# Redesigning a minibinder for a Helcobacillus effector-binding domain

The target was an effector-binding domain-containing protein from Helcobacillus.

Target sequence: MPQSPAPFESVTVLAPEAEPIAVVKQTGLTFADLPALMDAVFTHLMPTLAAQGVELVGAPLSYYTRLEPSGIDVQVGFPIAEESTAALSEPLQLADTEYTVELSHLPESRVAAHTYMGGYDGLGGAWQSFLGQVAERGLVPTKHFWEVYVTEPTADGDPALNRTDLFIALDNDEDGEPDDLVA

Starting minibinder: MKKKRYEYYTKTLKELIKKYLDKFEKAFPGNPVVQAALKELRKKVENGEIGYYGEHAIFIHFSIILTLLEQ

Here is the predicted structure of the unmutated complex.
């Protein structure tokens, strides 16, 4: 899914093709493990990918496939050009770390999207509001969701200008089209 | 227009981190895995062992987890 140049000002349903991403994938993390993961990835991933000639096509993201208090499965990285996927046919060492970088894909499904403008401490409330609106529209979310960090916040930056795009994959059973069963 | 919200984020980030860790501890008082992870993370925060992106990760992930667990 290409990054939208304009914010999703209301909940929007998209049907993207699977988008290739270059990520560090981790399973079974505790929340204490997340800061080290984020520091490692966002410090080293761009240089590692550049050394392999990989073209980034969007802002960095975190893709969750499980989020529980004692167990987190997450993929952190960047969307990449389809033409660059061959460079990740085998996993790479994330430079200066013990992590590996691998090819993955965002889900190929209907997706709900909404933009949050604000500092990161408001993301939980933004997700709650977003998921409430998804439910009000009769859409059924899956447990697979991601955030795209369109802007990079700085200590001196205005957090009201920080843009995070929120995405959640939807259950296709809820669109009410019987012949979509032929898929 | 005052920049009160802007200063709140940029100048109190470490105080906000401590606030979220306190809330998370109270949300899971009987979970030893969570409590052990909190102790480890508090030590790293106090010792300055969390980098720039790691500090923001605390807000990203913990805010979502705390919000979803109110059920």
């Amino acid at each position: 899914m290409p990054q939208s140049p304009a914010p999703f000002e209301s909940v929007t349903v998209l049907a993207p093709e699977a988008e290739p991403i270059a990520v560090v994938k981790q399973t079974g993390l505790t929340f204490a493990d997340l800061p080290a993961l984020m520091d490692a990835v966002f410090t080293h991933l761009m240089p590692t990918l550049a050394a392999q000639g990989v073209e980034l096509v969007g802002a960095p993201l975190s893709y969750y496939t499980r989020l529980e208090p004692s167990g987190i499965d997450v993929q952190v990285g960047f969307p990449i050009a389809e033409e660059s996927t061959a460079a990740l046919s085998e996993p790479l060492q994330l430079a200066d770390t013990e992590y590996t970088v691998e090819l993955s894909h965002l889900p190929e499904s209907r997706v709900a999207a909404h933009t949050y403008m604000g500092g990161y401490d408001g993301l939980g409330g933004a997700w709650q509001s977003f998921l409430g609106q998804v439910a009000e529209r009769g859409l059924v979310p899956t447990k697979h969701f991601w955030e795209v960090y369109v802007t990079e916040p700085t200590a001196d930056g205005d957090p009201a200008l920080n843009r995070t795009d929120l995405f959640i994959a939807l259950d296709n059973d809820e669109d009410g089209e019987p012949d979509d069963l032929v898929a | 227009m005052k920049k009160k919200r802007y200063e709140y984020y940029t100048k109190t980030l470490k105080e906000l981190i401590k606030k979220y860790l306190d809330k998370f501890e109270k949300a899971f008082p009987g979970n030893p895995v969570v409590q052990a992870a909190l102790k480890e993370l508090r030590k790293k925060v106090e010792n300055g062992e969390i980098g720039y992106y790691g500090e923001h990760a605390i807000f990203i992930h913990f805010s979502i987890i705390l919000t979803l667990l109110e059920q």

All structures here were computed, and every statement about binding is a prediction from a modeled interface rather than a measurement.

## The third helix and the loop before it

The first variant, F59L/T67V, ranked better than the starting design and became the reference. Both changes lay in the binder's third helix. Leu59 kept the target's Tyr120 but lost the phenylalanine's contact with Asp121, while Val67, like threonine, rested against the target's Gly124 and Gln128. Swapping a hydroxyl for a methyl may have suited that spot, though neither change was tested alone.

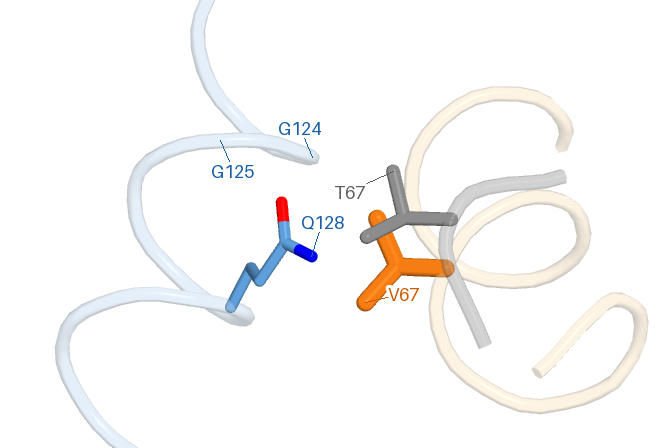
T67V beside the target's Gly124 and Gln128, with the old side chain gray, the new one orange and target residues blue. The close-ups each come from a single predicted structure, whose polar contacts are dashed; only those that persist from model to model count as bonds in the text.

Y53E made predicted binding much weaker. The binder's residue 53 still touched the target's Phe42 and kept its backbone hydrogen bond to Asp39, but now laid an acidic side chain against that aspartate. Trading an aromatic ring for a repelling charge probably explained the cost.

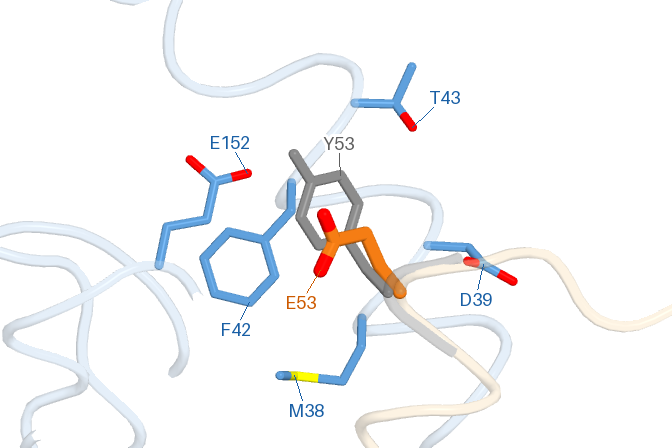
Y53E with the target's Met38, Asp39, Phe42 and Glu152.

A57K/I64L ranked far worse than the reference. Like alanine, the binder's Lys57 touched the target's Met38, and it added hydrogen bonds to Ser62 and Tyr149. Leu64 exchanged the target's Glu147 for Leu67. Burying a long, charged lysine may have cost more than its bonds repaid, but the leucine could also have contributed.

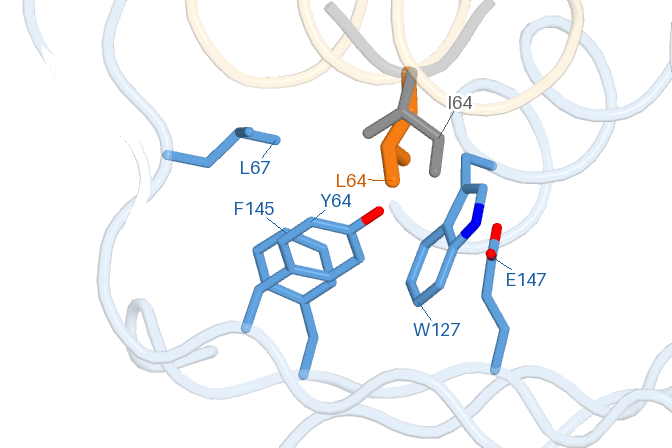
I64L among the target's Tyr64, Leu67, Trp127, Phe145 and Glu147.

G51D, in the loop before the third helix, was computed to be unfavorable. The binder's backbone hydrogen bond to the target's Asp39 survived, but the new aspartate put like charges close together. Repulsion, lost glycine flexibility or both could have been responsible.

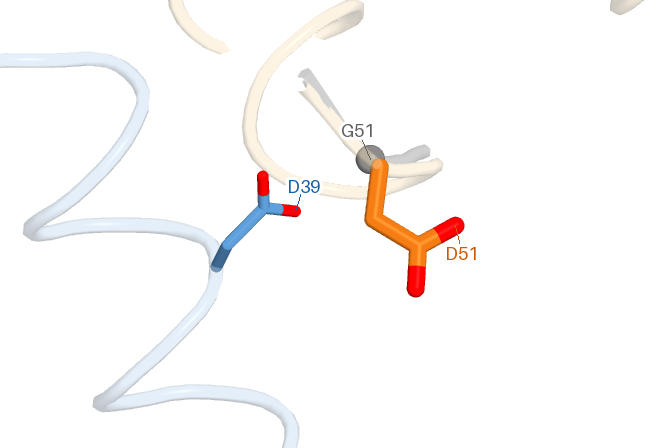
G51D next to the target's Asp39.

With G54V, the binder was far less likely to bind, by the model. Its Gly54 had made a backbone hydrogen bond to the target's Asp39, whereas the variant could not be placed reliably on the target. Such a close approach probably left no room for a side chain.

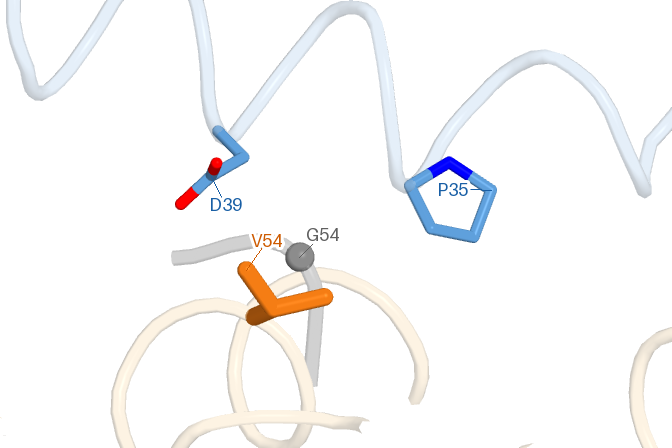
G54V near the target's Pro35 and Asp39.

Y8A/G51V was predicted to be very harmful, and it too lacked a trustworthy bound structure. The binder's Tyr8, in the first helix, had made no consistent target contact, whereas Gly51 had bonded to the target's Asp39. That made the branched valine the likelier cause, although losing the tyrosine might have disturbed the binder's fold.

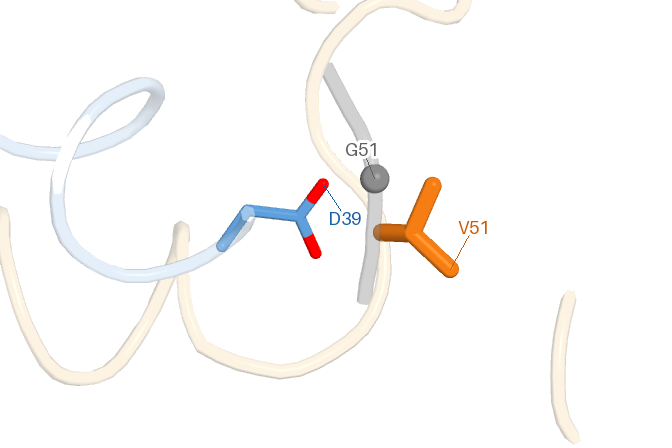
G51V beside the target's Asp39.

## Contacts around Pro153, Phe145 and Phe31 of the target

L38V/Y52F left the ranking about the same, so the reference stood. In the binder's second helix, the shorter Val38 no longer reached the target's Phe31. Phe52, lacking a hydroxyl, lay against the target's Pro153 instead of hydrogen bonding to its backbone. Neither original contact appeared essential, unless the changes offset each other.

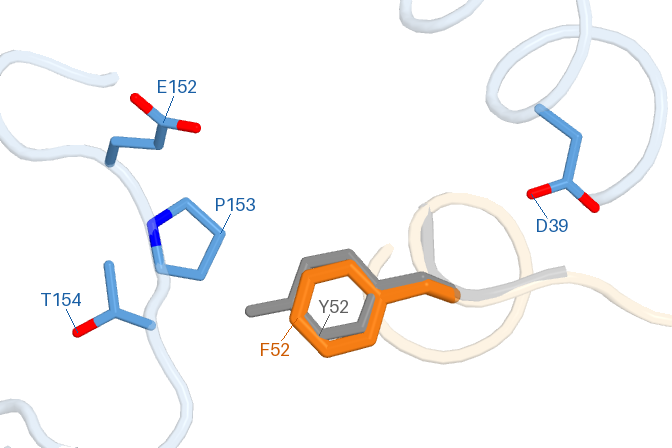
Y52F with the target's Glu152, Pro153 and Thr154.

Predicted binding was weaker with L59F/L68Y/L69I. The binder's restored Phe59 regained the target's Asp121. Near the end of the third helix, Tyr68 kept the target's Phe145 and swapped Leu67 for Leu131, while Ile69 held Pro69 but lost Leu67 and Glu68. A hydroxyl among nonpolar residues or the isoleucine's reduced reach might have hurt, but the effects could not be separated.

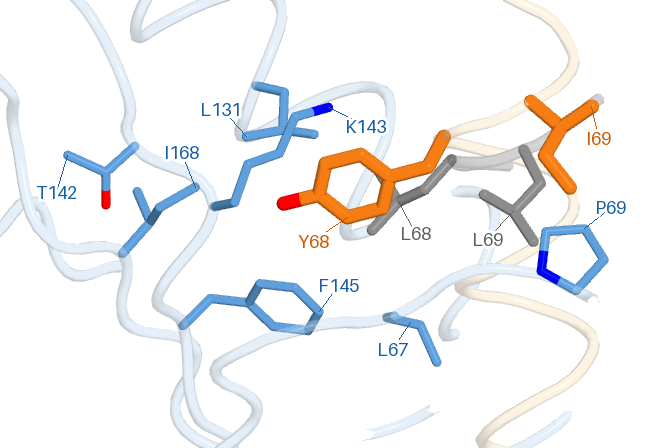
L68Y and L69I near the target's Leu67, Pro69, Leu131 and Phe145.

H61I was predicted to be harmless but no improvement, and was not kept. The binder's histidine had touched the target's Leu34 and hydrogen bonded to Tyr64; isoleucine retained only Leu34. The bond may have been worth little once the cost of burying a polar ring was paid.

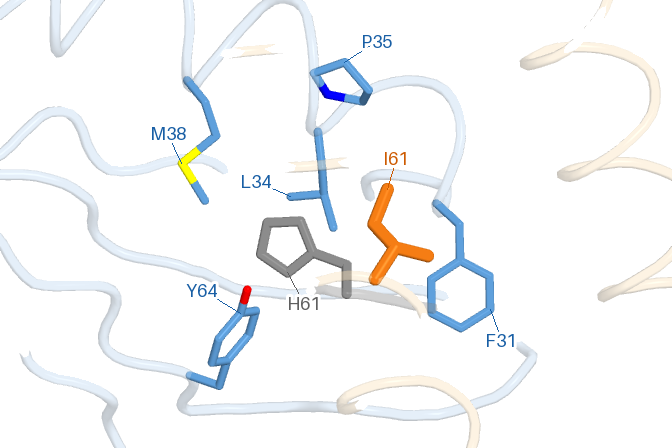
H61I among the target's Leu34, Met38 and Tyr64.

Y8H/G51Q/F62W ranked worse. The binder's residue 8 still had no regular partner, and Gln51 kept the backbone bond to the target's Asp39 while also leaning against it. Trp62 stayed on the target's Phe31 and added a hydrogen bond to its backbone. These gains did not explain the decline, but every variant replacing Gly51 had fared worse, suggesting that the loop needed glycine's flexibility or small size.

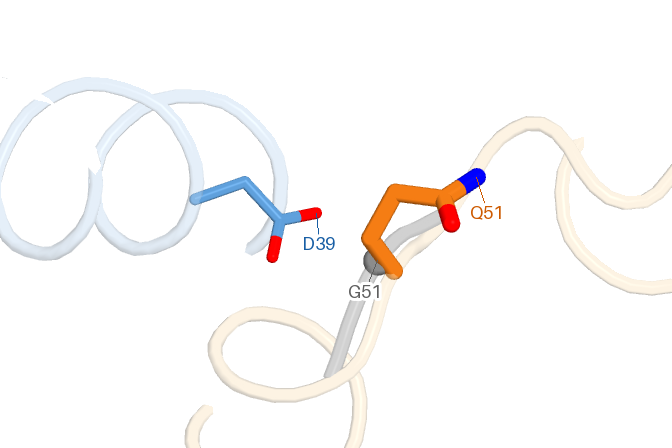
G51Q alongside the target's Asp39.

L68F strengthened predicted binding and gave a new reference. The binder's phenylalanine preserved leucine's contacts with the target's Leu67 and Phe145 and extended to Trp127 and Leu131. A larger ring probably filled this hydrophobic patch better, without the polar hydroxyl that tyrosine had brought.

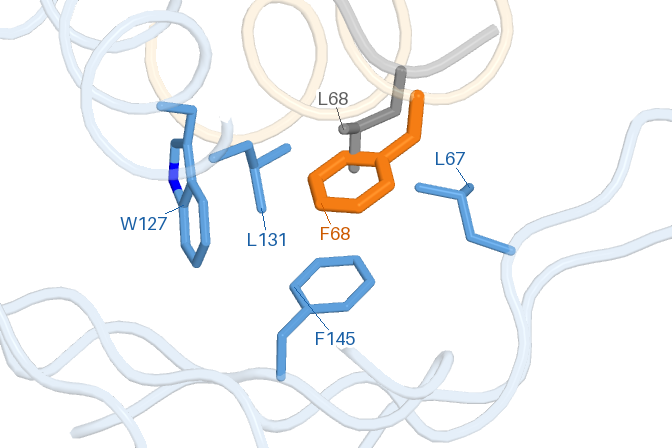
L68F among the target's Leu67, Trp127, Leu131 and Phe145.

## The surface around the target's Tyr120

H56R was computed to be unfavorable. The binder's His56, in the third helix, had touched both Tyr120 and Pro153 of the target, but arginine kept only Tyr120. A compact ring seemed to fit between them better than a long, charged chain.

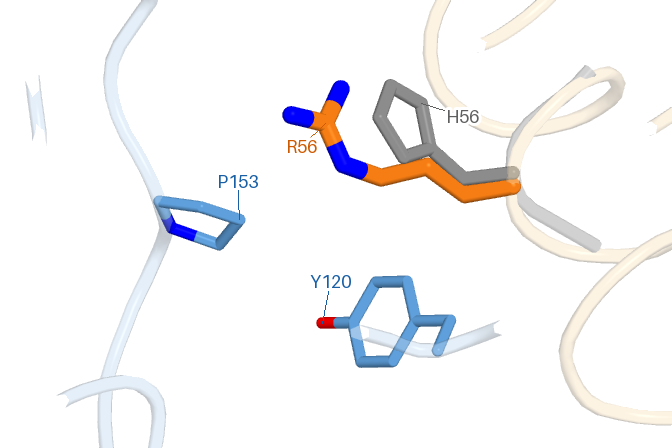
H56R with the target's Tyr120 and Pro153.

S63Q/L69Y ranked better and was carried forward. The binder's Ser63 had only grazed the target, whereas Gln63 hydrogen bonded to the backbone of Tyr120, Leu123 and Gly124. Tyr69 kept the target's Glu68 and Pro69 but lost Leu67, and the binder's Lys19 gained a salt bridge to the target's Asp121. Glutamine's longer reach and its amide, able to donate and accept hydrogen bonds, offered a plausible explanation, though it was never tested alone.

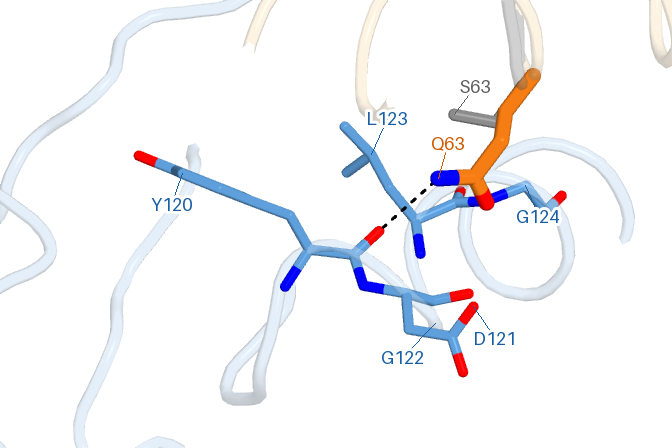
S63Q beside the target's stretch from Tyr120 to Gly124.

## The target's surface from Thr30 to Asp39

K2L/E49K/H61A was more likely to bind, by the model, and became the reference. The binder's residue 2 still only brushed the target's Asp156, and loop residue 49 remained without a consistent partner. Ala61 gave up histidine's contact with the target's Met38 and its bond to Tyr64, only skimming Leu34 and Leu67. Meanwhile, the binder's second helix gained contacts with the target's Thr30, Ala32 and Ser70, and the Lys19 salt bridge disappeared. Alanine may have let the binder settle differently, or Lys49 may have suited the acidic target, but no single change could be credited.

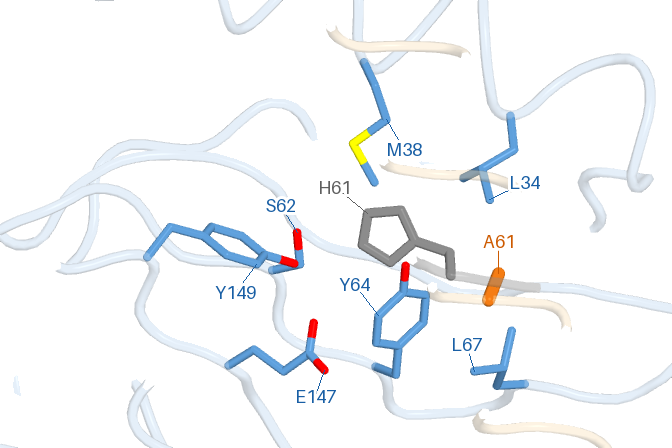
H61A with the target's Leu34, Met38, Tyr64 and Leu67.

Predicted binding fell sharply with E40D/A57L. In the binder's second helix, the shorter Asp40 nearly lost glutamate's contact with the target's Ala32. Leu57 kept the target's Met38 and reached Tyr149. Since lysine at 57 had also accompanied a large drop, crowding there seemed likely, though both cases involved another change.

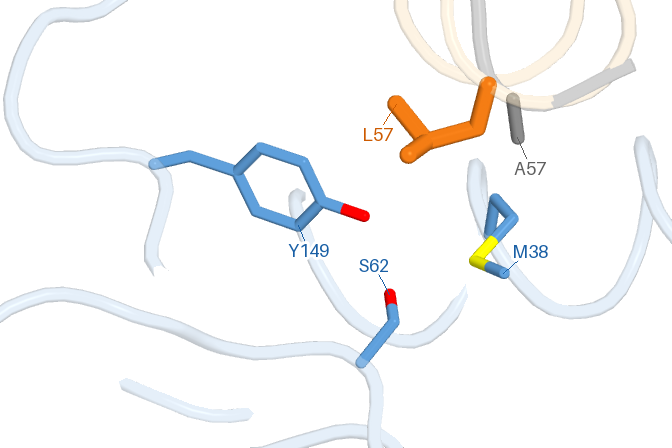
A57L near the target's Met38, Ser62 and Tyr149.

E40F/L41T/G54K ranked far worse and yielded no dependable complex. In the reference, the binder's Glu40 had touched the target's Ala32, Leu41 had covered Phe31 and Ala32, and Gly54 had bonded to Asp39. Given the result with valine, crowding at 54 may have been enough, although the polar Thr41 or bulky Phe40 could have added to it.

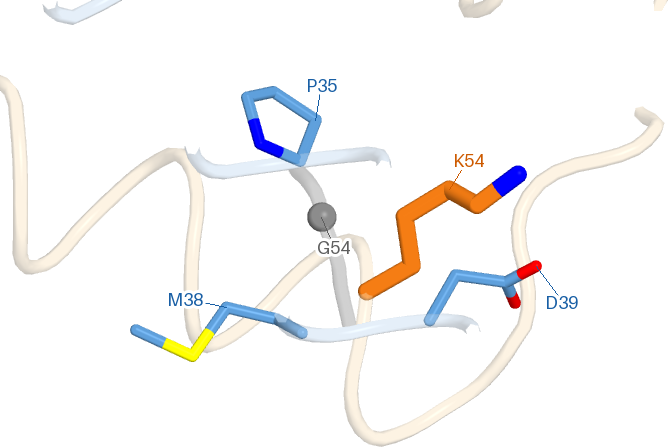
G54K beside the target's Pro35, Met38 and Asp39.

E40Q made no appreciable difference to predicted binding and was not adopted. The binder's glutamine rested on the target's Ala32 just as the similarly sized glutamate had, suggesting that this contact did not need a charge.

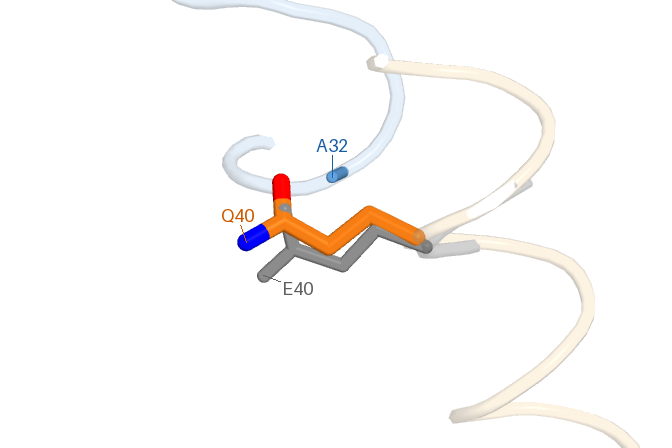
E40Q next to the target's Ala32.

## The whole interface

The best design carried K2L/E49K/F59L/H61A/S63Q/T67V/L68F/L69Y. It ranked far better than the start, and its predicted interface was confident.

Final sequence: MLKKRYEYYTKTLKELIKKYLDKFEKAFPGNPVVQAALKELRKKVENGKIGYYGEHAILIAFQIILVFYEQ

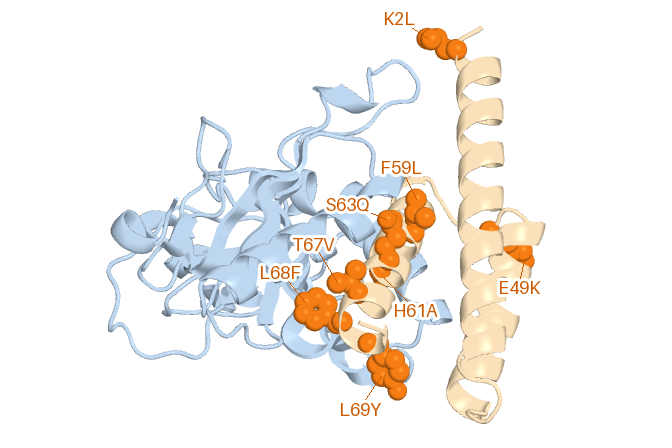
The final complex, with the target pale blue, the binder pale orange and side chains that differ from the start as orange spheres.

The predictions favored a binder whose third helix carried most of the interface. Near the target's Asp39, they preferred glycine at binder positions 51 and 54, with backbone hydrogen bonds doing the work. Beside these, they favored an aromatic Tyr53 against the target's Phe42, a compact His56 against Tyr120 and probably a small Ala57 against Met38.

Farther along, the model preferred phenylalanine at binder position 68 for the hydrophobic patch around the target's Leu131 and Phe145, with Ile64 alongside. It also favored Gln63 bonding to the target's backbone around Gly124, plus Leu59, Ala61, Val67 and Tyr69, though each gained only in combination. The binder's Phe24, Leu41, Ile58 and Phe62 supplied nonpolar cover for the target's Phe31, while position 40 accepted glutamate or glutamine.

The predictions argued against acidic side chains near the target's Asp39, replacing either glycine, arginine at 56 and probably bulk at 57. Extra hydrogen bonds did not reliably improve predicted binding; the fit of each side chain appeared to matter more.